A minibinder for a DUF4177 domain-containing protein

The surface this binder covers on its target, a DUF4177 domain-containing protein, is made of a helix, the strands beside it and the neighboring loops. Helix and strands together present a hydrophobic patch, with an arginine at one edge and a glutamate at another.

Target sequence: MSMIPPERLARERMVSADAVRDGRIDLRVYPYRHLVVTARRGWGHSGFQPLLEAVEHLSNYGWELVNISSIGDGHELYAVIRRTA

Starting binder: DVDELINDVFDLVEYLFFHAPELNEEGTEIFRRYLRGEISFKEMMRELLRAALRHYESVGDEEGIRYVLELMRRIEAM

Backbone model:
């Protein structure tokens, strides 16, 4: 299981819900107040389930949900999260 | 059976986020209330379905109304 490089995370400011759920990110060195978490519809299920699970996990570590939107033809969901405090 | 109901509710919410994006702000606030611990997961699903019902009523989609009411009935049977 490979970690997402911190410089890539800081450059993109975006990470998949799967990467969050798989523990492939380290936000301790992420320098910004906002991050986007993405999720795509899977086989037979909505992207909301992995998205909500990822955001709920991060909410235990000082992040809060700001907004959820869909882009394109509705196959991708985007959650903007923000550091509390 | 419970997992199937949860999936059906989230499939509907995802559909509406795409097809009725004016609902996105309300849906997001419901998720935030759940994440803050203000409502339970079951109550979150109820609130999402209430928002969906209001939408289908506003556009006169009788099939959508019936589907949402069936999902609400299934939630209360949990």
């Amino acid at each position: 299981m490979s970690m997402i490089p911190p410089e890539r995370l800081a450059r993109e400011r975006m990470v998949s819900a799967d990467a969050v759920r798989d523990g492939r990110i380290d936000l301790r060195v992420y320098p910004y107040r906002h991050l986007v978490v993405t999720a795509r519809r899977g086989w037979g299920h909505s992207g909301f389930q992995p998205l909500l699970e990822a955001v709920e996990h991060l909410s235990n570590y000082g992040w809060e949900l700001v907004n959820i939107s869909s882009i394109g033809d509705g196959h991708e969901l985007y959650a903007v999260i923000r550091r509390t405090a | 059976d419970v997992d199937e109901l949860i999936n059906d509710v989230f499939d509907l919410v995802e559909y509406l986020f795409f097809h009725a994006p004016e609902l996105n702000e309300e849906g997001t606030e419901i998720f935030r209330r759940y994440l803050r611990g203000e409502i339970s997961f079951k109550e979150m699903m109820r609130e999402l379905l209430r928002a969906a019902l209001r939408h289908y009523e506003s556009v006169g989609d009788e099939e959508g109304i019936r589907y949402v009411l069936e999902l609400m009935r299934r939630i209360e049977a949990m």

The binder has 78 residues and meets the target through its first two helices. Every structure and binding outcome here is computed, and none is measured. Each round mutates the baseline, meaning the best design so far.

Round 1 combines F10Y, F18K and M78A, after which the binder shows a predicted gain in affinity over the starting design. On helix 1, Tyr10 keeps the phenylalanine's contacts with target Ser46, Phe48, Gln49 and Leu52. Binder Lys18 still lies against target Asp73 and Gly74 and adds a hydrogen bond to the Asp73 backbone, which a phenyl ring cannot offer. Position 78 has no lasting contact before or after, and binder Phe17, Arg32 and Met44 each lose an interaction. The new bond may help, but no mutation can take the credit alone. All three enter the baseline.

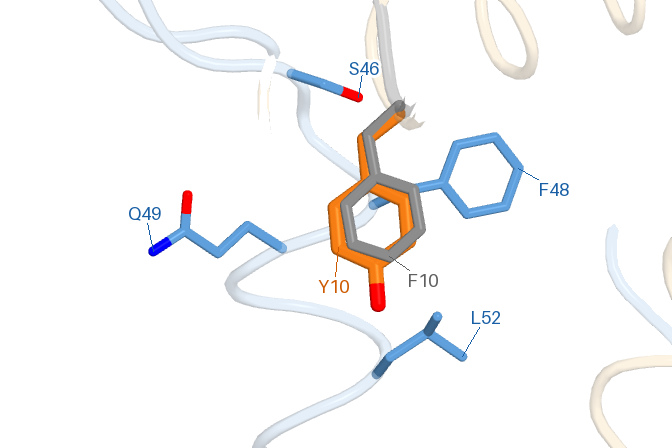
F10Y beside target Ser46, Phe48, Gln49 and Leu52, with the old side chain gray, the new one orange and target residues blue. Dashes in these pictures mark polar contacts in a single prediction; the text follows the consensus of the predictions, so the two can differ.

In round 2 the binder undergoes D11R, and its complex is predicted to form less readily. Binder Asp11 makes a salt bridge with target Arg41 and a hydrogen bond to the backbone of target Ser46, whereas arginine merely rests against Ser46. Binder Glu14 loses its own bridge to Arg41 too. Placing a positive charge beside the target's arginine probably upsets this polar cluster, and Asp11 stays.

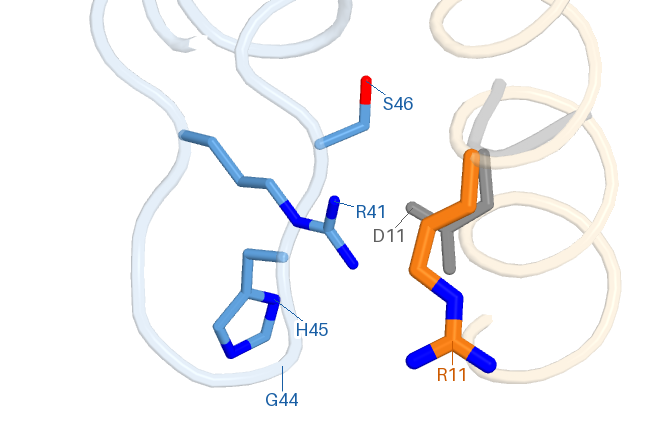
D11R with target Arg41, Gly44, His45 and Ser46.

Round 3 tries N7Y, a step backward in predicted binding. Asn7, on binder helix 1, hydrogen bonds to the backbone of target Gly44 and Ser46. Tyrosine keeps the Gly44 bond and leans on Gly44 and His45, but gives up the Ser46 bond, while binder Glu14 parts from target Phe48. A compact amide seems to fit this loop better, and the baseline keeps it.

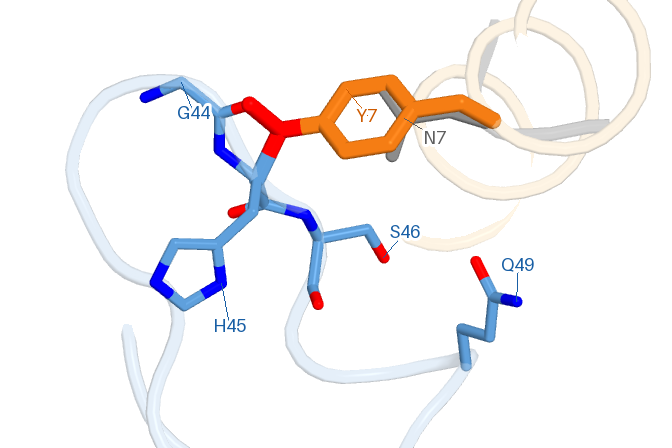
N7Y with target Gly44, His45, Ser46 and Gln49.

After T28L in round 4, the binder shows a loss in modelled affinity. Thr28, on helix 2, touches target Leu65 and Asn67 and hydrogen bonds to the backbone of Ile68. Leucine contacts Asn67 and Ile68 but has no hydroxyl to offer the strand, which may explain the loss. Contacts also shift at binder Phe17, Lys18 and Arg32. The threonine remains.

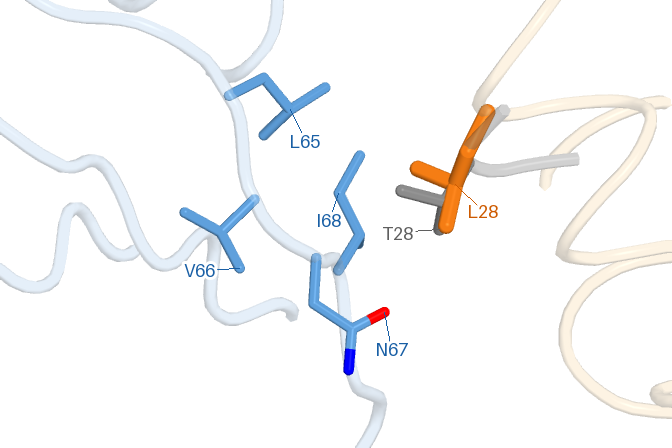
T28L with target Leu65, Val66, Asn67 and Ile68.

With Y10F, R32I and Y34A in round 5, the complex is expected to form far less readily. In the baseline, binder Tyr10 covers the target helix, binder Arg32 lies on target Leu65, and binder Tyr34 hydrogen bonds to target Glu56. The variant cannot be placed reliably, so its contacts are unknown. Removing the ring and hydroxyl of Tyr34 is one plausible cause, and the set is dropped.

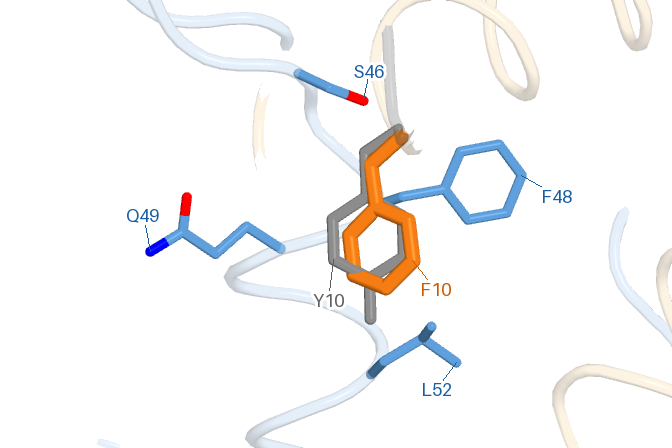
Y10F, laid onto the earlier design's pose, with target Ser46, Phe48, Gln49 and Leu52.

Round 6 pairs Y10W with T28K, a large step backward in computed binding. No dependable arrangement of the complex emerges. Tryptophan may be too bulky for the tyrosine's place by target Phe48 and Leu52, and lysine may be too long to reproduce the threonine's bond to target Ile68. Neither is kept.

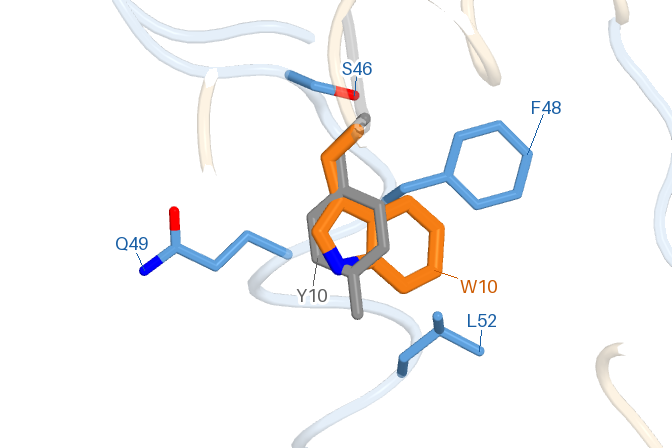
Y10W, superimposed on the earlier design's pose, with target Ser46, Phe48, Gln49 and Leu52.

After M72Q in round 7, the binder gains predicted affinity. Neither side chain at this helix 4 position holds a contact with the target, although binder Arg32 regains a hydrogen bond to the backbone of target Val66. The effect is presumably indirect. Gln72 joins the baseline.

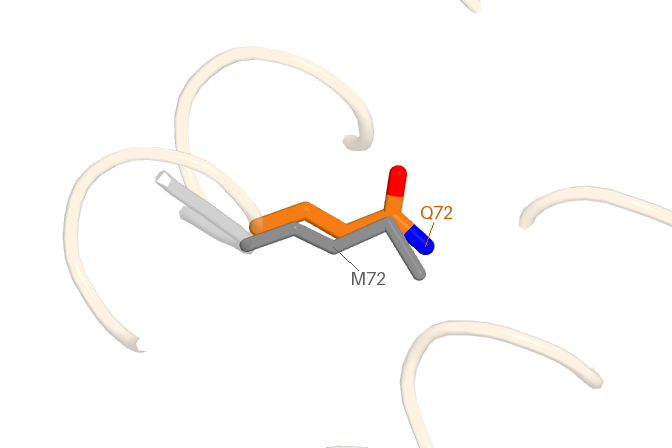
M72Q, with no target residue near enough to draw.

When the binder undergoes D1S and E25R in round 8, the complex is predicted to form far less readily, and its geometry becomes uncertain. Neither original residue, at the chain's start or on helix 2, steadily touches the target, so contacts do not explain this. The shift toward positive charge might matter. Both mutations are discarded.

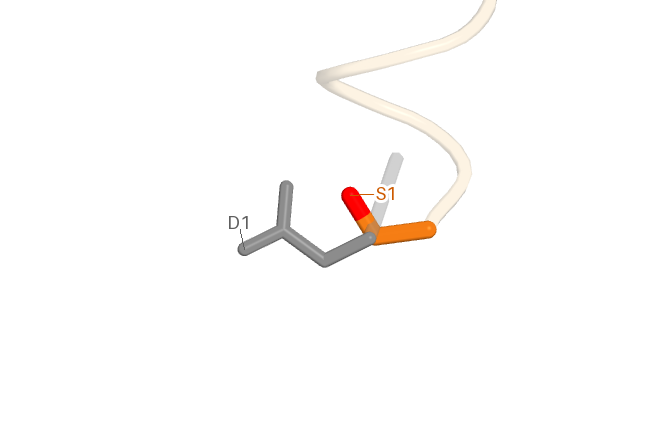
D1S, with no target residue in drawing range.

Round 9 brings Y10F, D11Y and R66E, together a large setback for predicted binding. Binder Phe10 preserves the tyrosine's packing and adds a backbone hydrogen bond to target Ser46. Binder Tyr11 trades the aspartate's salt bridge and Ser46 bond for packing on target Arg41, His45 and Ser46, plus a bond to the His45 backbone. Position 66 stays out of the interface, while binder Asn7 loses its bond to target Ser46 and binder Glu14 leaves target Leu77. The cause cannot be assigned to one mutation, and the baseline stands.

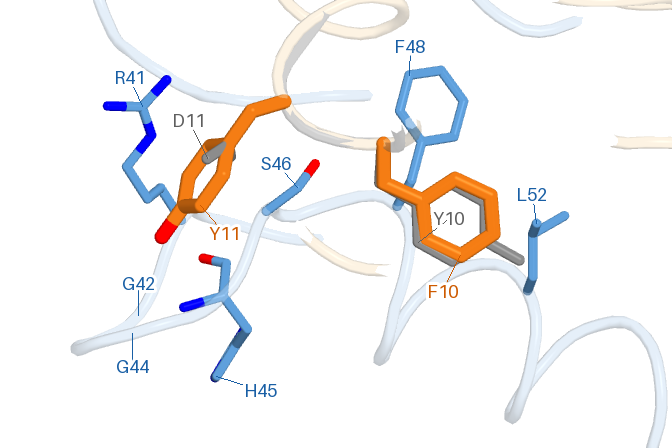
Y10F and D11Y with target residues including Arg41, His45, Ser46, Phe48 and Leu52.

After I6T in round 10, modelled affinity is about level with the baseline. Neither residue at this helix 1 position engages the target consistently. Binder Asn7 picks up target His45, and binder Arg32 moves its hydrogen bond from the backbone of target Val66 to that of Leu65. Ile6 is retained.

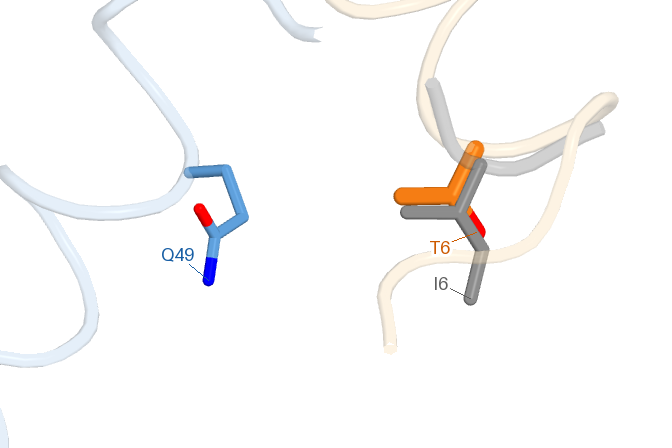
I6T with target Gln49.

With Y10W, N24Y and F31D in round 11, the complex is expected to form far less readily, and there is no trustworthy model of it. In the baseline, binder Tyr10 sits on the target helix and Asn24 only grazes the strand, while binder Phe31 nestles among target Phe48, Leu52 and Ile68. Burying an aspartate in that hydrophobic patch is likely costly, though the two larger side chains may contribute. None is carried forward.

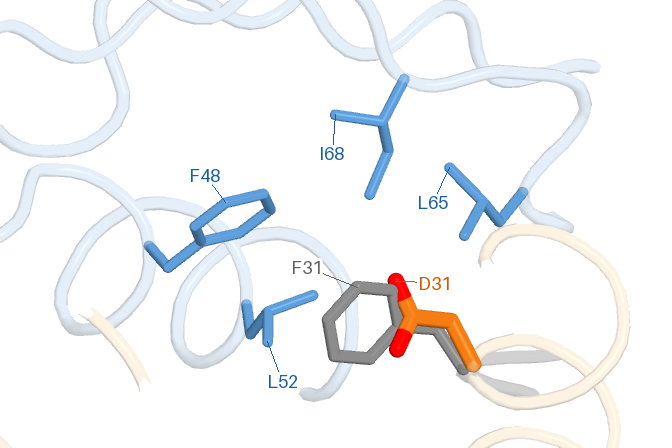
F31D, laid onto the earlier design's pose, with target Phe48, Leu52, Leu65 and Ile68.

Round 12 introduces G27L, H55Y and L69R, an improvement in computed binding. These positions, on helices 2, 3 and 4, have no persistent target contact before or after. Binder Asn7 gains target His45, but binder Glu14 leaves target Leu77 and binder Thr28 loses its backbone partner, so the interface offers no clear reason. Replacing a glycine could steady helix 2. All three pass into the baseline.

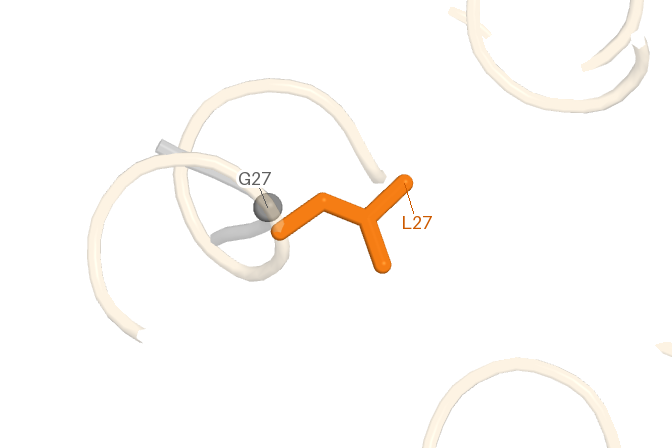
G27L, with no target residue close enough to show.

After D11Y and F31I in round 13, the binder shows a large gain in predicted affinity. Binder Tyr11 again exchanges a salt bridge for packing on target Arg41, His45 and Ser46 and a bond to the His45 backbone. Binder Ile31 keeps target Phe48 but meets Leu65 in place of Leu52 and Ile68. Binder Glu14 now lies against target Arg41 and Leu77, and binder Thr28 recovers its bond to the strand, though binder Asn7 and Glu14 lose bonds to target Ser46.

Tyr11 makes the same contacts in round 9 with the opposite outcome, so those contacts alone cannot account for the gain. Perhaps the smaller residue at 31 lets both helices settle more snugly. The pair becomes part of the baseline.

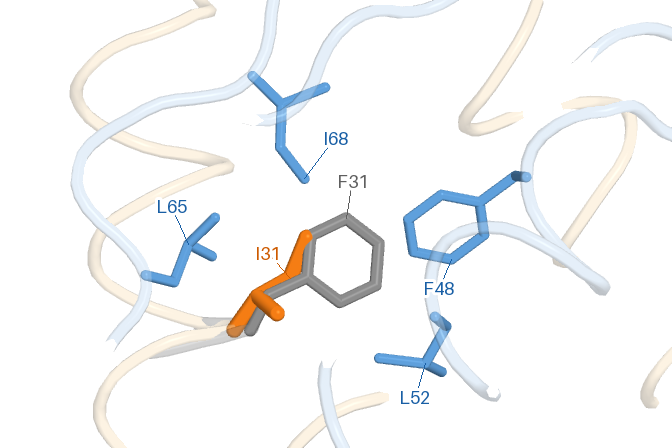
F31I with target Phe48, Leu52, Leu65 and Ile68.

In round 14 the binder undergoes R32V, and the complex is predicted to form about as readily. Valine touches target Leu65 just as arginine does, suggesting that this contact depends on carbon atoms more than on charge. Binder Asn24 adds a hydrogen bond to the backbone of target Ile68 without evident benefit. Arg32 stays.

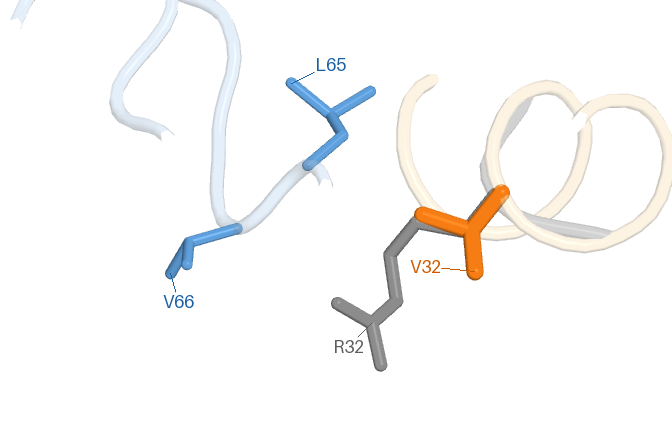
R32V with target Leu65 and Val66.

Round 15 combines F17N, Y34F and L35M, a large step backward in modelled binding that leaves the binder's placement unresolved. In the baseline, binder Phe17 covers target Ile68, binder Tyr34 hydrogen bonds to target Glu56, and binder Leu35 touches target Glu56 and Leu65. Losing a hydrophobic ring, losing a hydroxyl and adding a more flexible chain could each hurt. The baseline is unchanged.

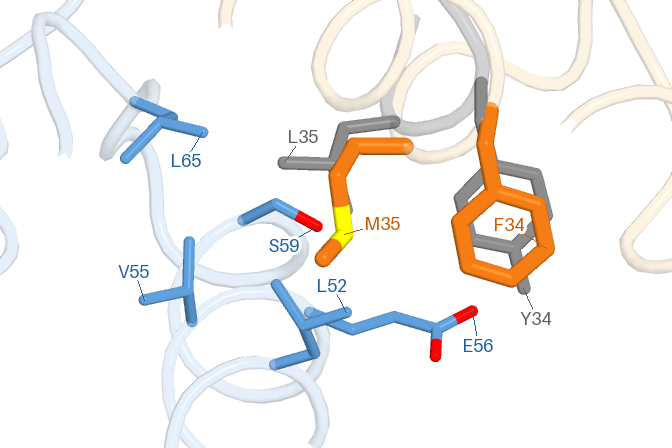
L35M and Y34F with target Leu52, Val55, Glu56, Ser59 and Leu65.

After Y10M, K18H and I31V in round 16, the binder loses predicted affinity. Binder Met10 keeps target Phe48 and Gln49 but misses Leu52, and binder Val31 meets the same partners as isoleucine with less bulk. Binder His18 removes the lysine's positive charge near target Arg41, hydrogen bonds to target Ser70 and extends its packing to Glu76 and Leu77. Thinner coverage of the hydrophobic patch may outweigh those additions, and the mutations are set aside.

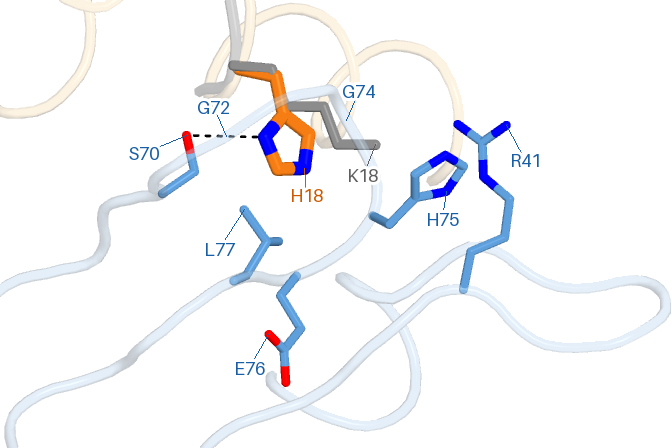
K18H with target residues including Arg41, Ser70, Gly74, Glu76 and Leu77.

The best design is the baseline from round 13, which carries F10Y, D11Y, F18K, G27L, F31I, H55Y, L69R, M72Q and M78A. It is predicted to bind far better than the start, with a confidently modelled interface.

Final binder: DVDELINDVYYLVEYLFKHAPELNEELTEIIRRYLRGEISFKEMMRELLRAALRYYESVGDEEGIRYVRELQRRIEAA

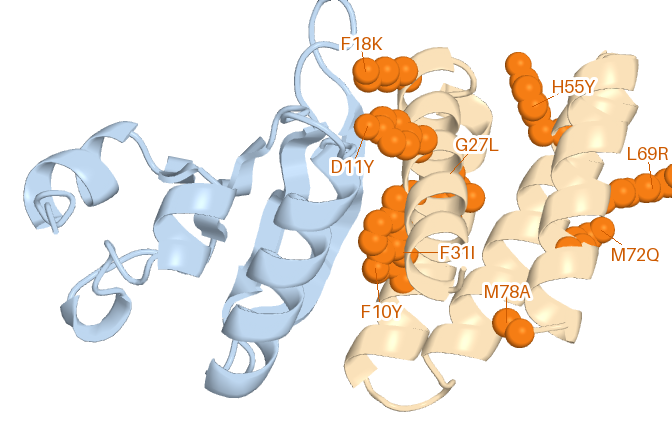
The whole final complex, with the target pale blue, the binder pale orange and side chains that differ from the start as orange spheres.

The predictions favor a binder that covers target Phe48, Leu52, Leu65 and Ile68 with aromatic or aliphatic side chains, here binder Tyr10, Val13, Phe17, Ile31 and Leu35. Every round that replaces Tyr10 fares worse, although none changes it alone. Binder position 32 accepts either arginine or valine.

Around that patch, they favor well-fitted polar groups: binder Asn7 and Thr28 bonding to the target backbone, binder Glu14 pairing with target Arg41, and binder Tyr34 bonding to target Glu56. Position 11 does well with aspartate, and better with tyrosine when Ile31 accompanies it. The predictions disfavor arginine at 11, tyrosine at 7 and leucine at 28. On the weaker evidence of combined mutations, they also argue against a charge at 31 and against giving up Phe17 or Tyr34. Positions outside the interface deserve care as well, since they move predicted binding in both directions.